# Changes to a minibinder against a C2 domain-containing protein

The target is a C2 domain-containing protein from Pentapetalae.

Target sequence: MKEGILEVLIVNAEDIRHTNLIGRPAYYVILQCGTKEYRTKISPGKHKKVLWNEKFKFDFPLSEWKNLTHIKFRIMDKEFFKNNGFVGETRIHLGGIIIEGTDKGFIVVRPAPYNVVLEDDTYKGQIKIGFKFIAKVSLLRPQVLISIYS

Starting binder sequence: MSEEERLKKLKEAGVDVEEFLKEADELIELIEKLPSIKSERFRERAISLREQLLYGESFAAVLAQLRSLREEVEEEKRRRR

All structures and binding outcomes here are computed predictions, and none comes from a laboratory measurement.

## Helix 3 and the target's Tyr123

The first design makes the change R45Y in helix 3 of the binder, where Arg45 lies against the target's Val117 and Tyr123. Predicted affinity falls sharply relative to the starting sequence, which remains the parent. The variant has no reliable placement on the target. A rigid aromatic ring may be unable to follow this surface as a flexible arginine does, and the positive charge near the target's Asp120 and Asp121 is also gone.

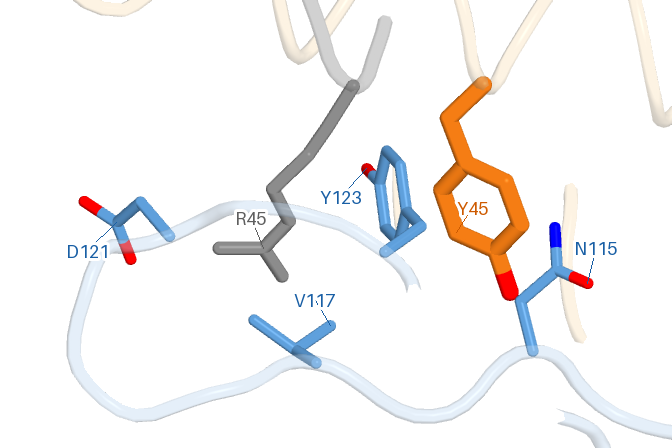
R45Y near the target's Asn115, Val117, Asp121 and Tyr123, with the old side chain in gray, the new one in orange and target residues in blue. In every panel, a dashed line is a polar contact in that particular model; the text counts only contacts that most of the models share.

S48I replaces a small polar residue one helical turn along, which also touches the target's Tyr123. This design scores above the parent sequence and takes its place. Ile48 keeps the contact, and the binder's Gln65 gains a hydrogen bond to the target's Thr90. A larger nonpolar side chain probably covers the tyrosine ring better than serine does.

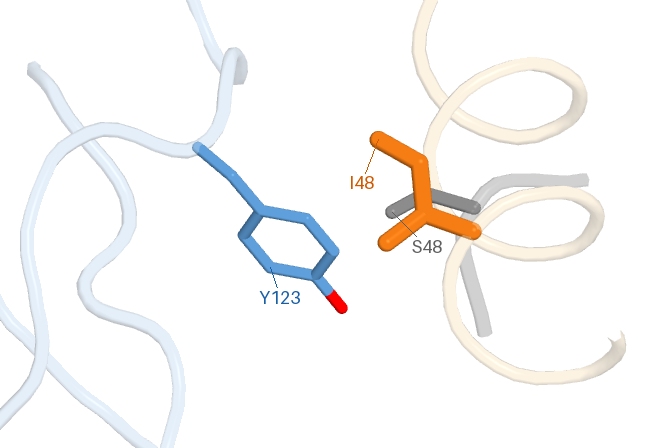
S48I beside the target's Tyr123.

## Helix 4 and the strand from Arg91 to His93

In helix 4, Ser68 hydrogen-bonds to the backbone of the target's Arg91 and sits against Arg91, Ile92 and His93. With S68G, computed binding goes up, and the change is carried forward. Gly68 only grazes Arg91 and His93, while the binder's Glu71 picks up a hydrogen bond to the target's His70. Removing the side chain may let the helix settle more comfortably against the strand, outweighing the lost serine bond.

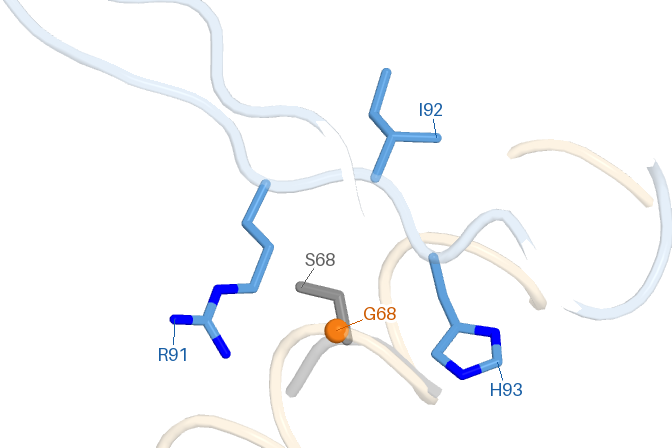
S68G facing the target's Arg91, Ile92 and His93.

## Helix 3 and the following loop

L49V+Y55N+S58P changes three binder residues at once. Leu49 rests on the target's Tyr123, Tyr55 has no lasting contact with the target, and Ser58, in the loop, brushes the target's Ala112 and Pro113. The predicted effect is positive, and this becomes the parent sequence.

Val49 still meets Tyr123, Asn55 stays clear of the target, and Pro58 now sits against Ala112. The binder's Gln65 stops packing against the target's Asn115 but keeps its hydrogen bonds there. Proline could stiffen the loop while offering a small nonpolar surface, though the gain cannot be assigned to any single change.

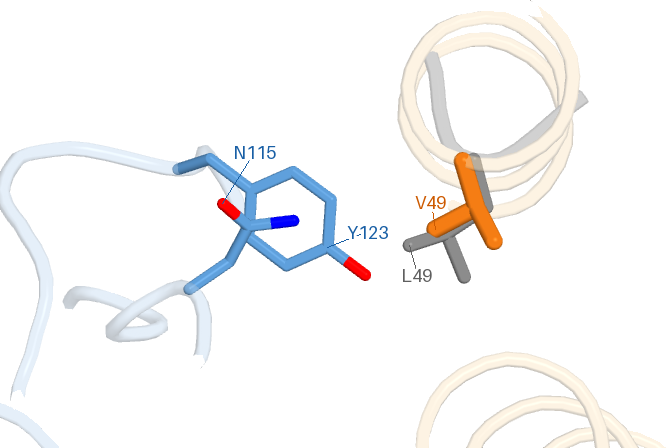
L49V with the target's Asn115 and Tyr123.

## Polar side chains across the interface

Q65E swaps an amide for an acid in helix 4. The binder's Gln65 lies on the target's Tyr114 and hydrogen-bonds to Asn115, including its backbone. Computed binding goes down steeply, so the parent sequence stands. No dependable bound arrangement emerges. Glutamate has nearly the same shape but cannot donate a hydrogen bond, and it likely puts a charge where the target needs a neutral partner.

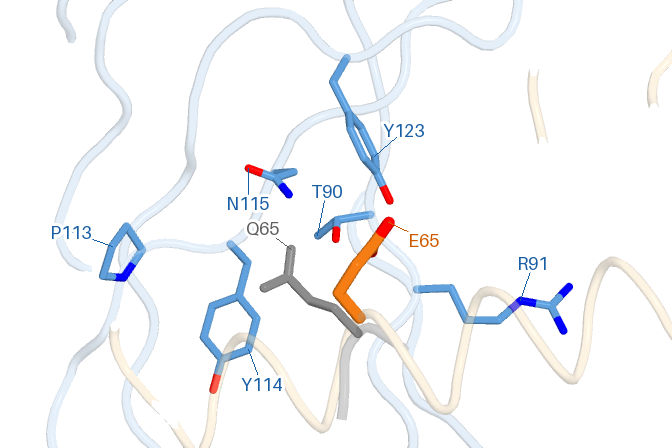
Q65E, overlaid on the parent's pose, among the target's Arg91, Tyr114, Asn115 and nearby residues.

R41K alters the helix 3 residue that leans on the target's Asp121 and Thr122. Predicted affinity is essentially unchanged, and the parent sequence keeps arginine. Lys41 touches the same target residues, which suggests that either long, positive side chain suits this acidic loop.

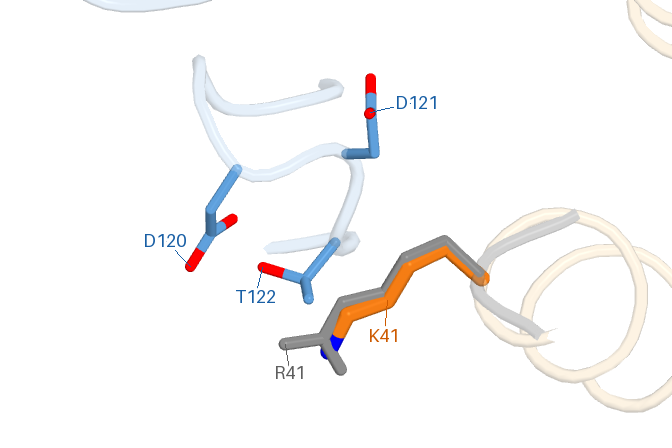
R41K next to the target's Asp120, Asp121 and Thr122.

R67G removes the helix 4 side chain that lies against the target's His93. The design scores below the parent sequence and is set aside. Gly67 hardly reaches His93, although the binder's Glu71 gains packing against the target's His70. The arginine probably provides useful cover for the histidine ring, and another glycine beside Gly68 may also loosen the helix.

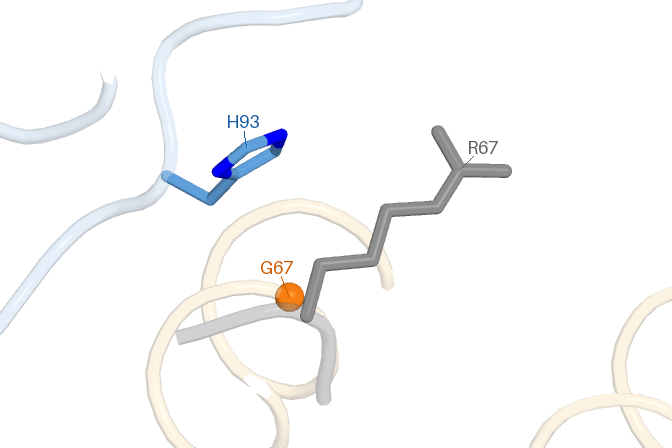
R67G beside the target's His93.

## The start of helix 4 and its neighbours

Q52G+A64N+Q65E involves three hydrogen-bonding residues of the binder. Gln52 in helix 3 bonds to the target's Asn115, Ala64 makes a backbone-to-backbone bond with the target's His93, and Gln65 engages Tyr114 and Asn115. The predicted effect is strongly negative, and the changes are dropped.

The binder shifts on the target. Gly52 has no stable contact, Asn64 only skims Tyr114, Glu65 only skims Asn115, and the binder's Glu71 no longer packs against Arg91 or His93. The lost hydrogen bonds are a plausible cause, but Q65E is very costly even alone, so this says little about Q52G.

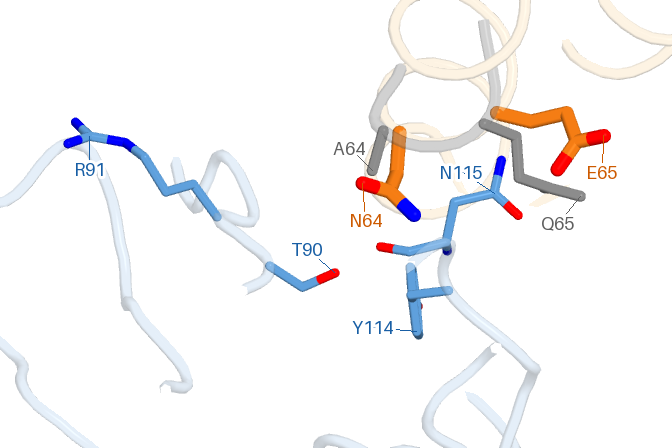
Q65E and A64N near the target's Thr90, Arg91, Tyr114 and Asn115, with the parent binder overlaid on the new pose.

The next design takes A64N by itself, at the alanine whose backbone bonds to that of the target's His93. It scores far below the parent sequence, which is retained. The prediction does not settle on a bound position. A bond between backbones requires a close approach, and asparagine probably takes up more room than that allows.

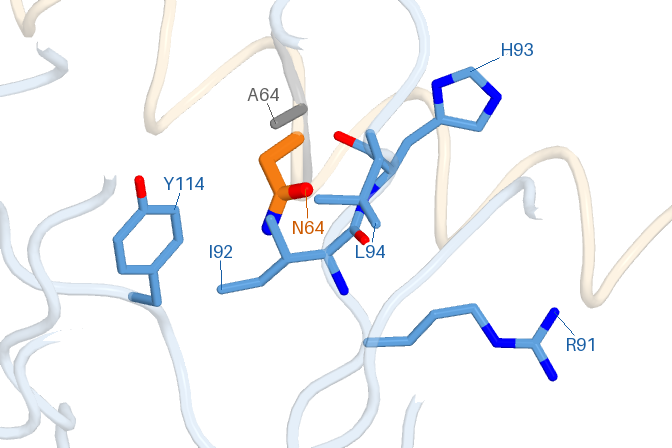
A64N, overlaid on the parent's pose, with the target's Arg91, Ile92, His93, Leu94 and Tyr114.

A60L enlarges a binder residue that makes only glancing contact with the target's Val109. Predicted affinity falls a long way, and alanine stays.

Leu60 does pack against Val109, and the binder's Arg45 gains a salt bridge to the target's Asp121. However, the binder's Val49 loses its packing on Tyr123, its Glu71 loses packing on Arg91, and its Glu72 comes close to the like-charged Asp121. The added bulk seems to buy a local contact at the expense of the fit elsewhere.

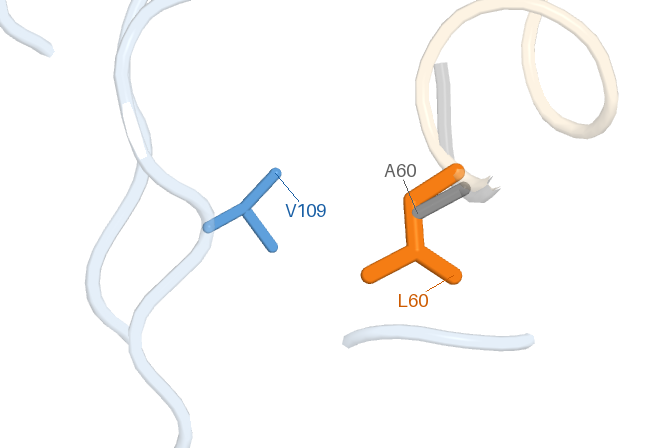
A60L beside the target's Val109.

## Glu72 and the target's Arg91

E72R reverses the charge of a helix 4 residue that rests against the target's Arg91. Computed binding goes far down, and the change is not kept. The variant cannot be placed on the target with confidence. It loses an acid beside Arg91 and puts a positive group there instead, which likely turns attraction into repulsion.

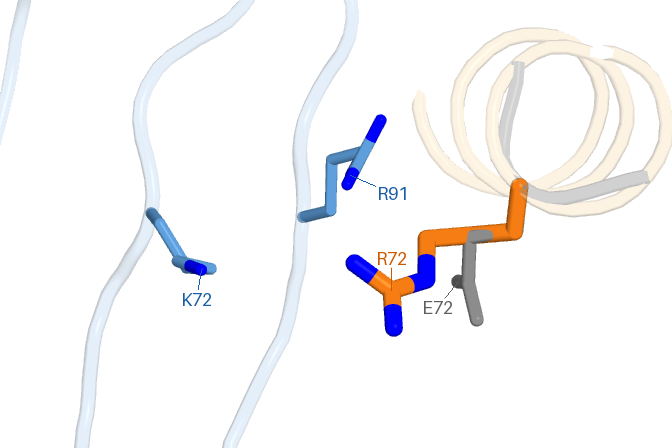
E72R, overlaid on the parent's pose, near the target's Lys72 and Arg91.

E72A replaces the same glutamate, the one lying on the target's Arg91, with a small neutral residue. The predicted effect is again strongly negative, leaving the parent sequence in place. This variant also lacks a well-defined pose. Since alanine brings no repulsion, the glutamate itself appears to matter, through its charge, its packing or both.

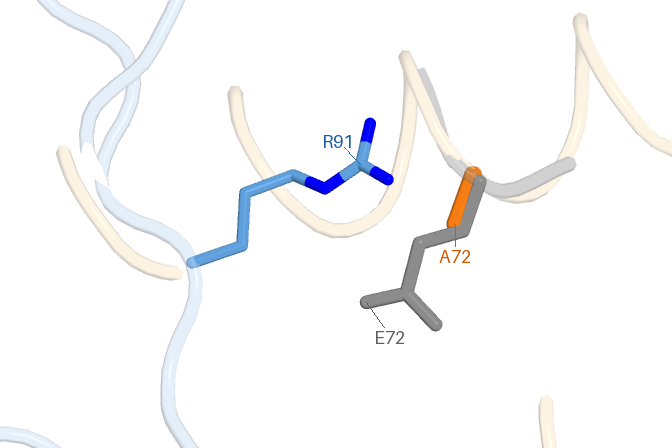
E72A, overlaid on the parent's pose, beside the target's Arg91.

## Helix 4 at the target's Tyr114

Q65N keeps the amide but shortens the binder side chain that lies on the target's Tyr114 and bonds to Asn115. The design scores far below the parent sequence and is discarded. Its position on the target is uncertain. Taken with Q65E, this suggests that the site needs both a neutral amide and the full reach of glutamine.

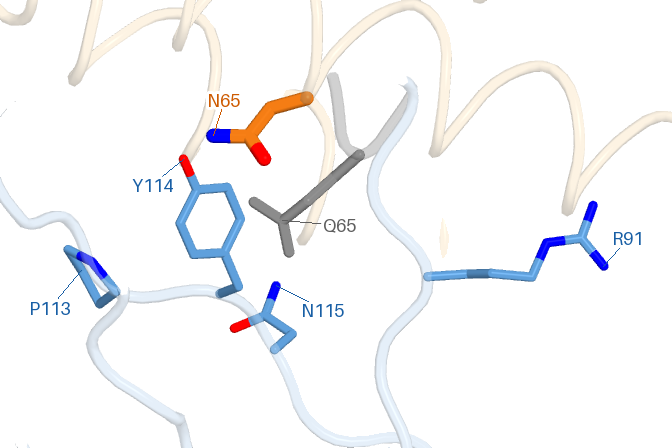
Q65N with the target's Arg91, Pro113, Tyr114 and Asn115.

A61E changes the binder alanine that sits against the target's Tyr114. Predicted affinity falls steeply, so Ala61 is kept. No convincing complex is predicted. A methyl group fits easily against an aromatic ring, whereas glutamate would probably crowd it and bury a charge in largely nonpolar surroundings.

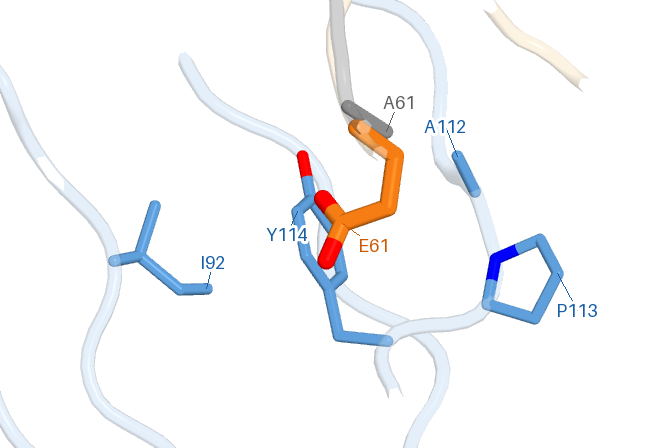
A61E, overlaid on the parent's pose, among the target's Ile92, Ala112, Pro113 and Tyr114.

## Helix 4 around the target's His93

E71R reverses the charge of a well-connected binder residue. Glu71 hydrogen-bonds to the target's Thr69 and His70, packs against Arg91 and His93, and forms a salt bridge with Arg91. Computed binding goes down heavily, and the parent sequence is unchanged. The variant finds no trustworthy pose. Arginine cannot replace the carboxylate as a hydrogen-bond acceptor and would likely repel Arg91.

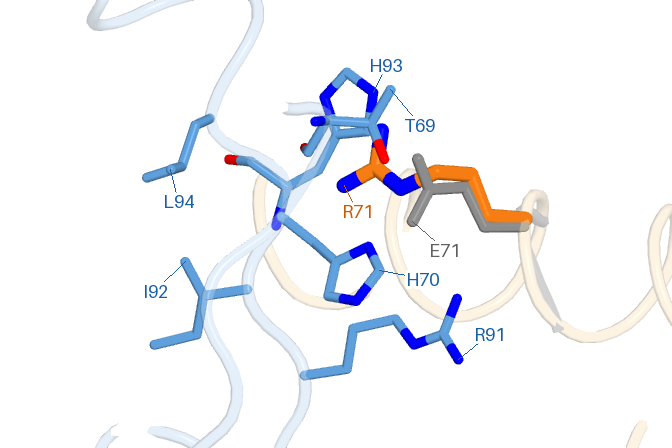
E71R, overlaid on the parent's pose, near the target's Thr69, His70, Arg91 and His93.

A60L+A64N+Q65E combines changes at the binder residues that brush the target's Val109, bond to the His93 backbone, and engage Tyr114 and Asn115, respectively. It scores far below the parent sequence and is not adopted. The binding arrangement is unresolved. Each change carries a large predicted penalty alone, and nothing suggests that they compensate for one another.

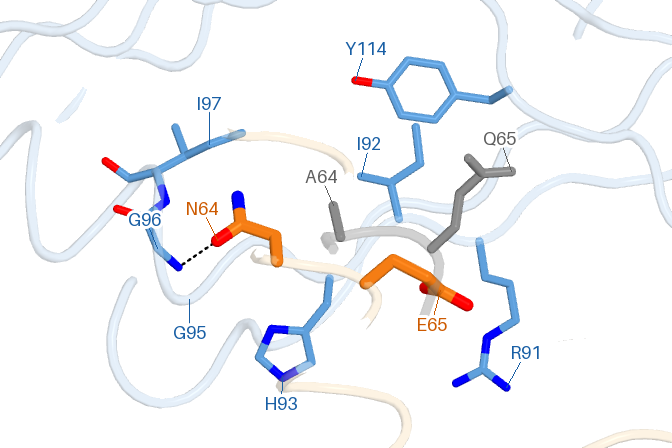
Q65E and A64N with the target's Arg91, Ile92, His93, Tyr114 and nearby residues.

R67N puts a short, neutral amide in place of the binder arginine lying on the target's His93. The predicted effect is negative and large, so arginine remains. Asn67 still packs against His93, but the binder's Glu71 loses its packing on the target's Arg91. Both asparagine and glycine lack arginine's length and charge and are less favorable in a helix, any of which could contribute. The contacts do not clearly explain why asparagine costs more.

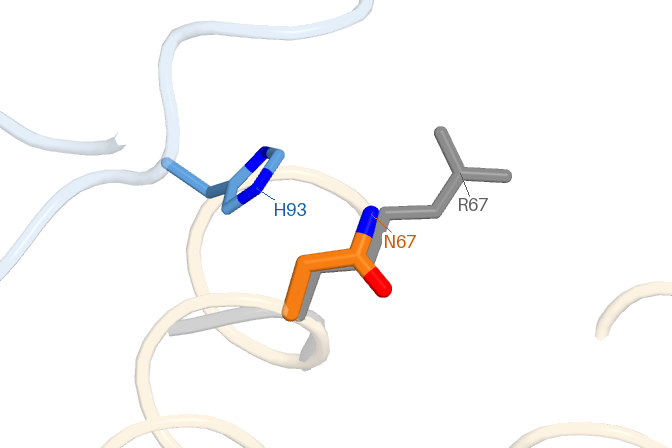
R67N beside the target's His93.

## Contacts at the target's Asp121 and Tyr114

K38R+R41V+A61E spans both binding helices. In the binder, Lys38 just reaches the target's Asp121, Arg41 leans on Asp121 and Thr122, and Ala61 sits against Tyr114. Predicted affinity falls far below that of the parent sequence, and none of the changes is kept. No reliable pose is found. A61E alone is enough to cause a large loss, so the effects of K38R and R41V remain unknown.

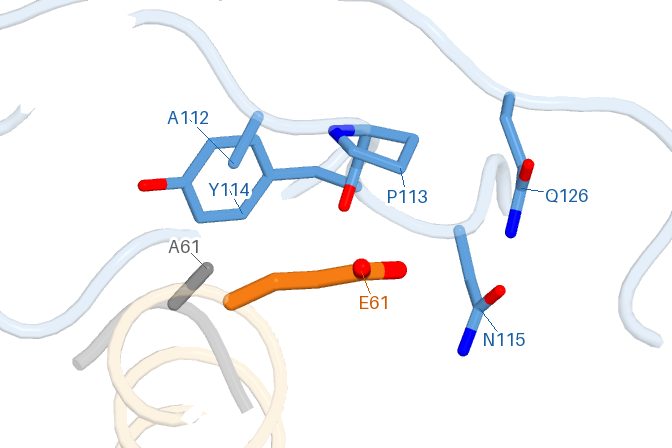
A61E, overlaid on the parent's pose, with the target's Ala112, Pro113, Tyr114, Asn115 and Gln126.

## What this target wants from a binder

The best design overall carries S48I+L49V+Y55N+S58P+S68G. Its predicted binding is far above that of the starting sequence, and its interface is modelled with confidence.

Final binder sequence: MSEEERLKKLKEAGVDVEEFLKEADELIELIEKLPSIKSERFRERAIIVREQLLNGEPFAAVLAQLRGLREEVEEEKRRRR

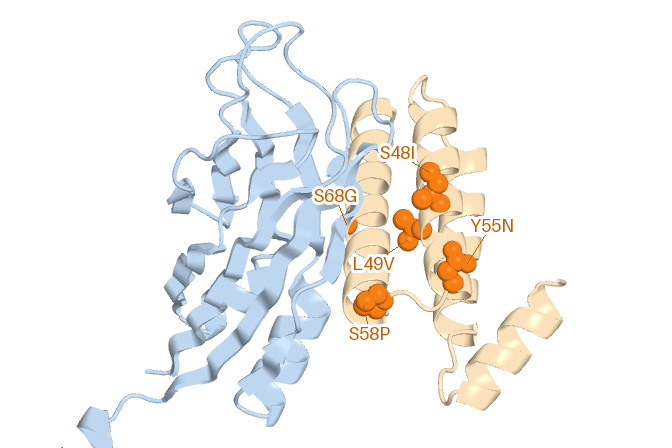
The whole final complex, with the target in pale blue, the binder in pale orange and the side chains that differ from the start as orange spheres.

The predictions favor a helix 4 that lies close to the target, with small residues at binder positions 60, 61, 64 and 68. Alanine suits the first three, leaving room for the backbone bond from Ala64 to the target's His93, and glycine is preferred to serine at 68. Position 65 calls for glutamine to reach the target's Tyr114 and Asn115, and position 67 for arginine against His93. Around the target's Arg91, glutamate is favored at binder positions 71 and 72. The binder's Glu75 also forms a salt bridge there, though it is never varied.

On helix 3, the predictions favor isoleucine at 48 against the target's Tyr123, arginine over tyrosine at 45, and either arginine or lysine at 41 beside the acidic loop. The binder's Val49, Asn55 and Pro58 are supported only as a group, and its Gln52, which bonds to the target's Asn115, is never changed alone.

The changes to avoid, by these predictions, are added bulk where helix 4 approaches the target, acids facing Tyr114 and Asn115, shorter side chains at 65 or 67, and loss or reversal of the negative charges beside Arg91. A new local contact is not enough if it disturbs the fit of the rest of the binder.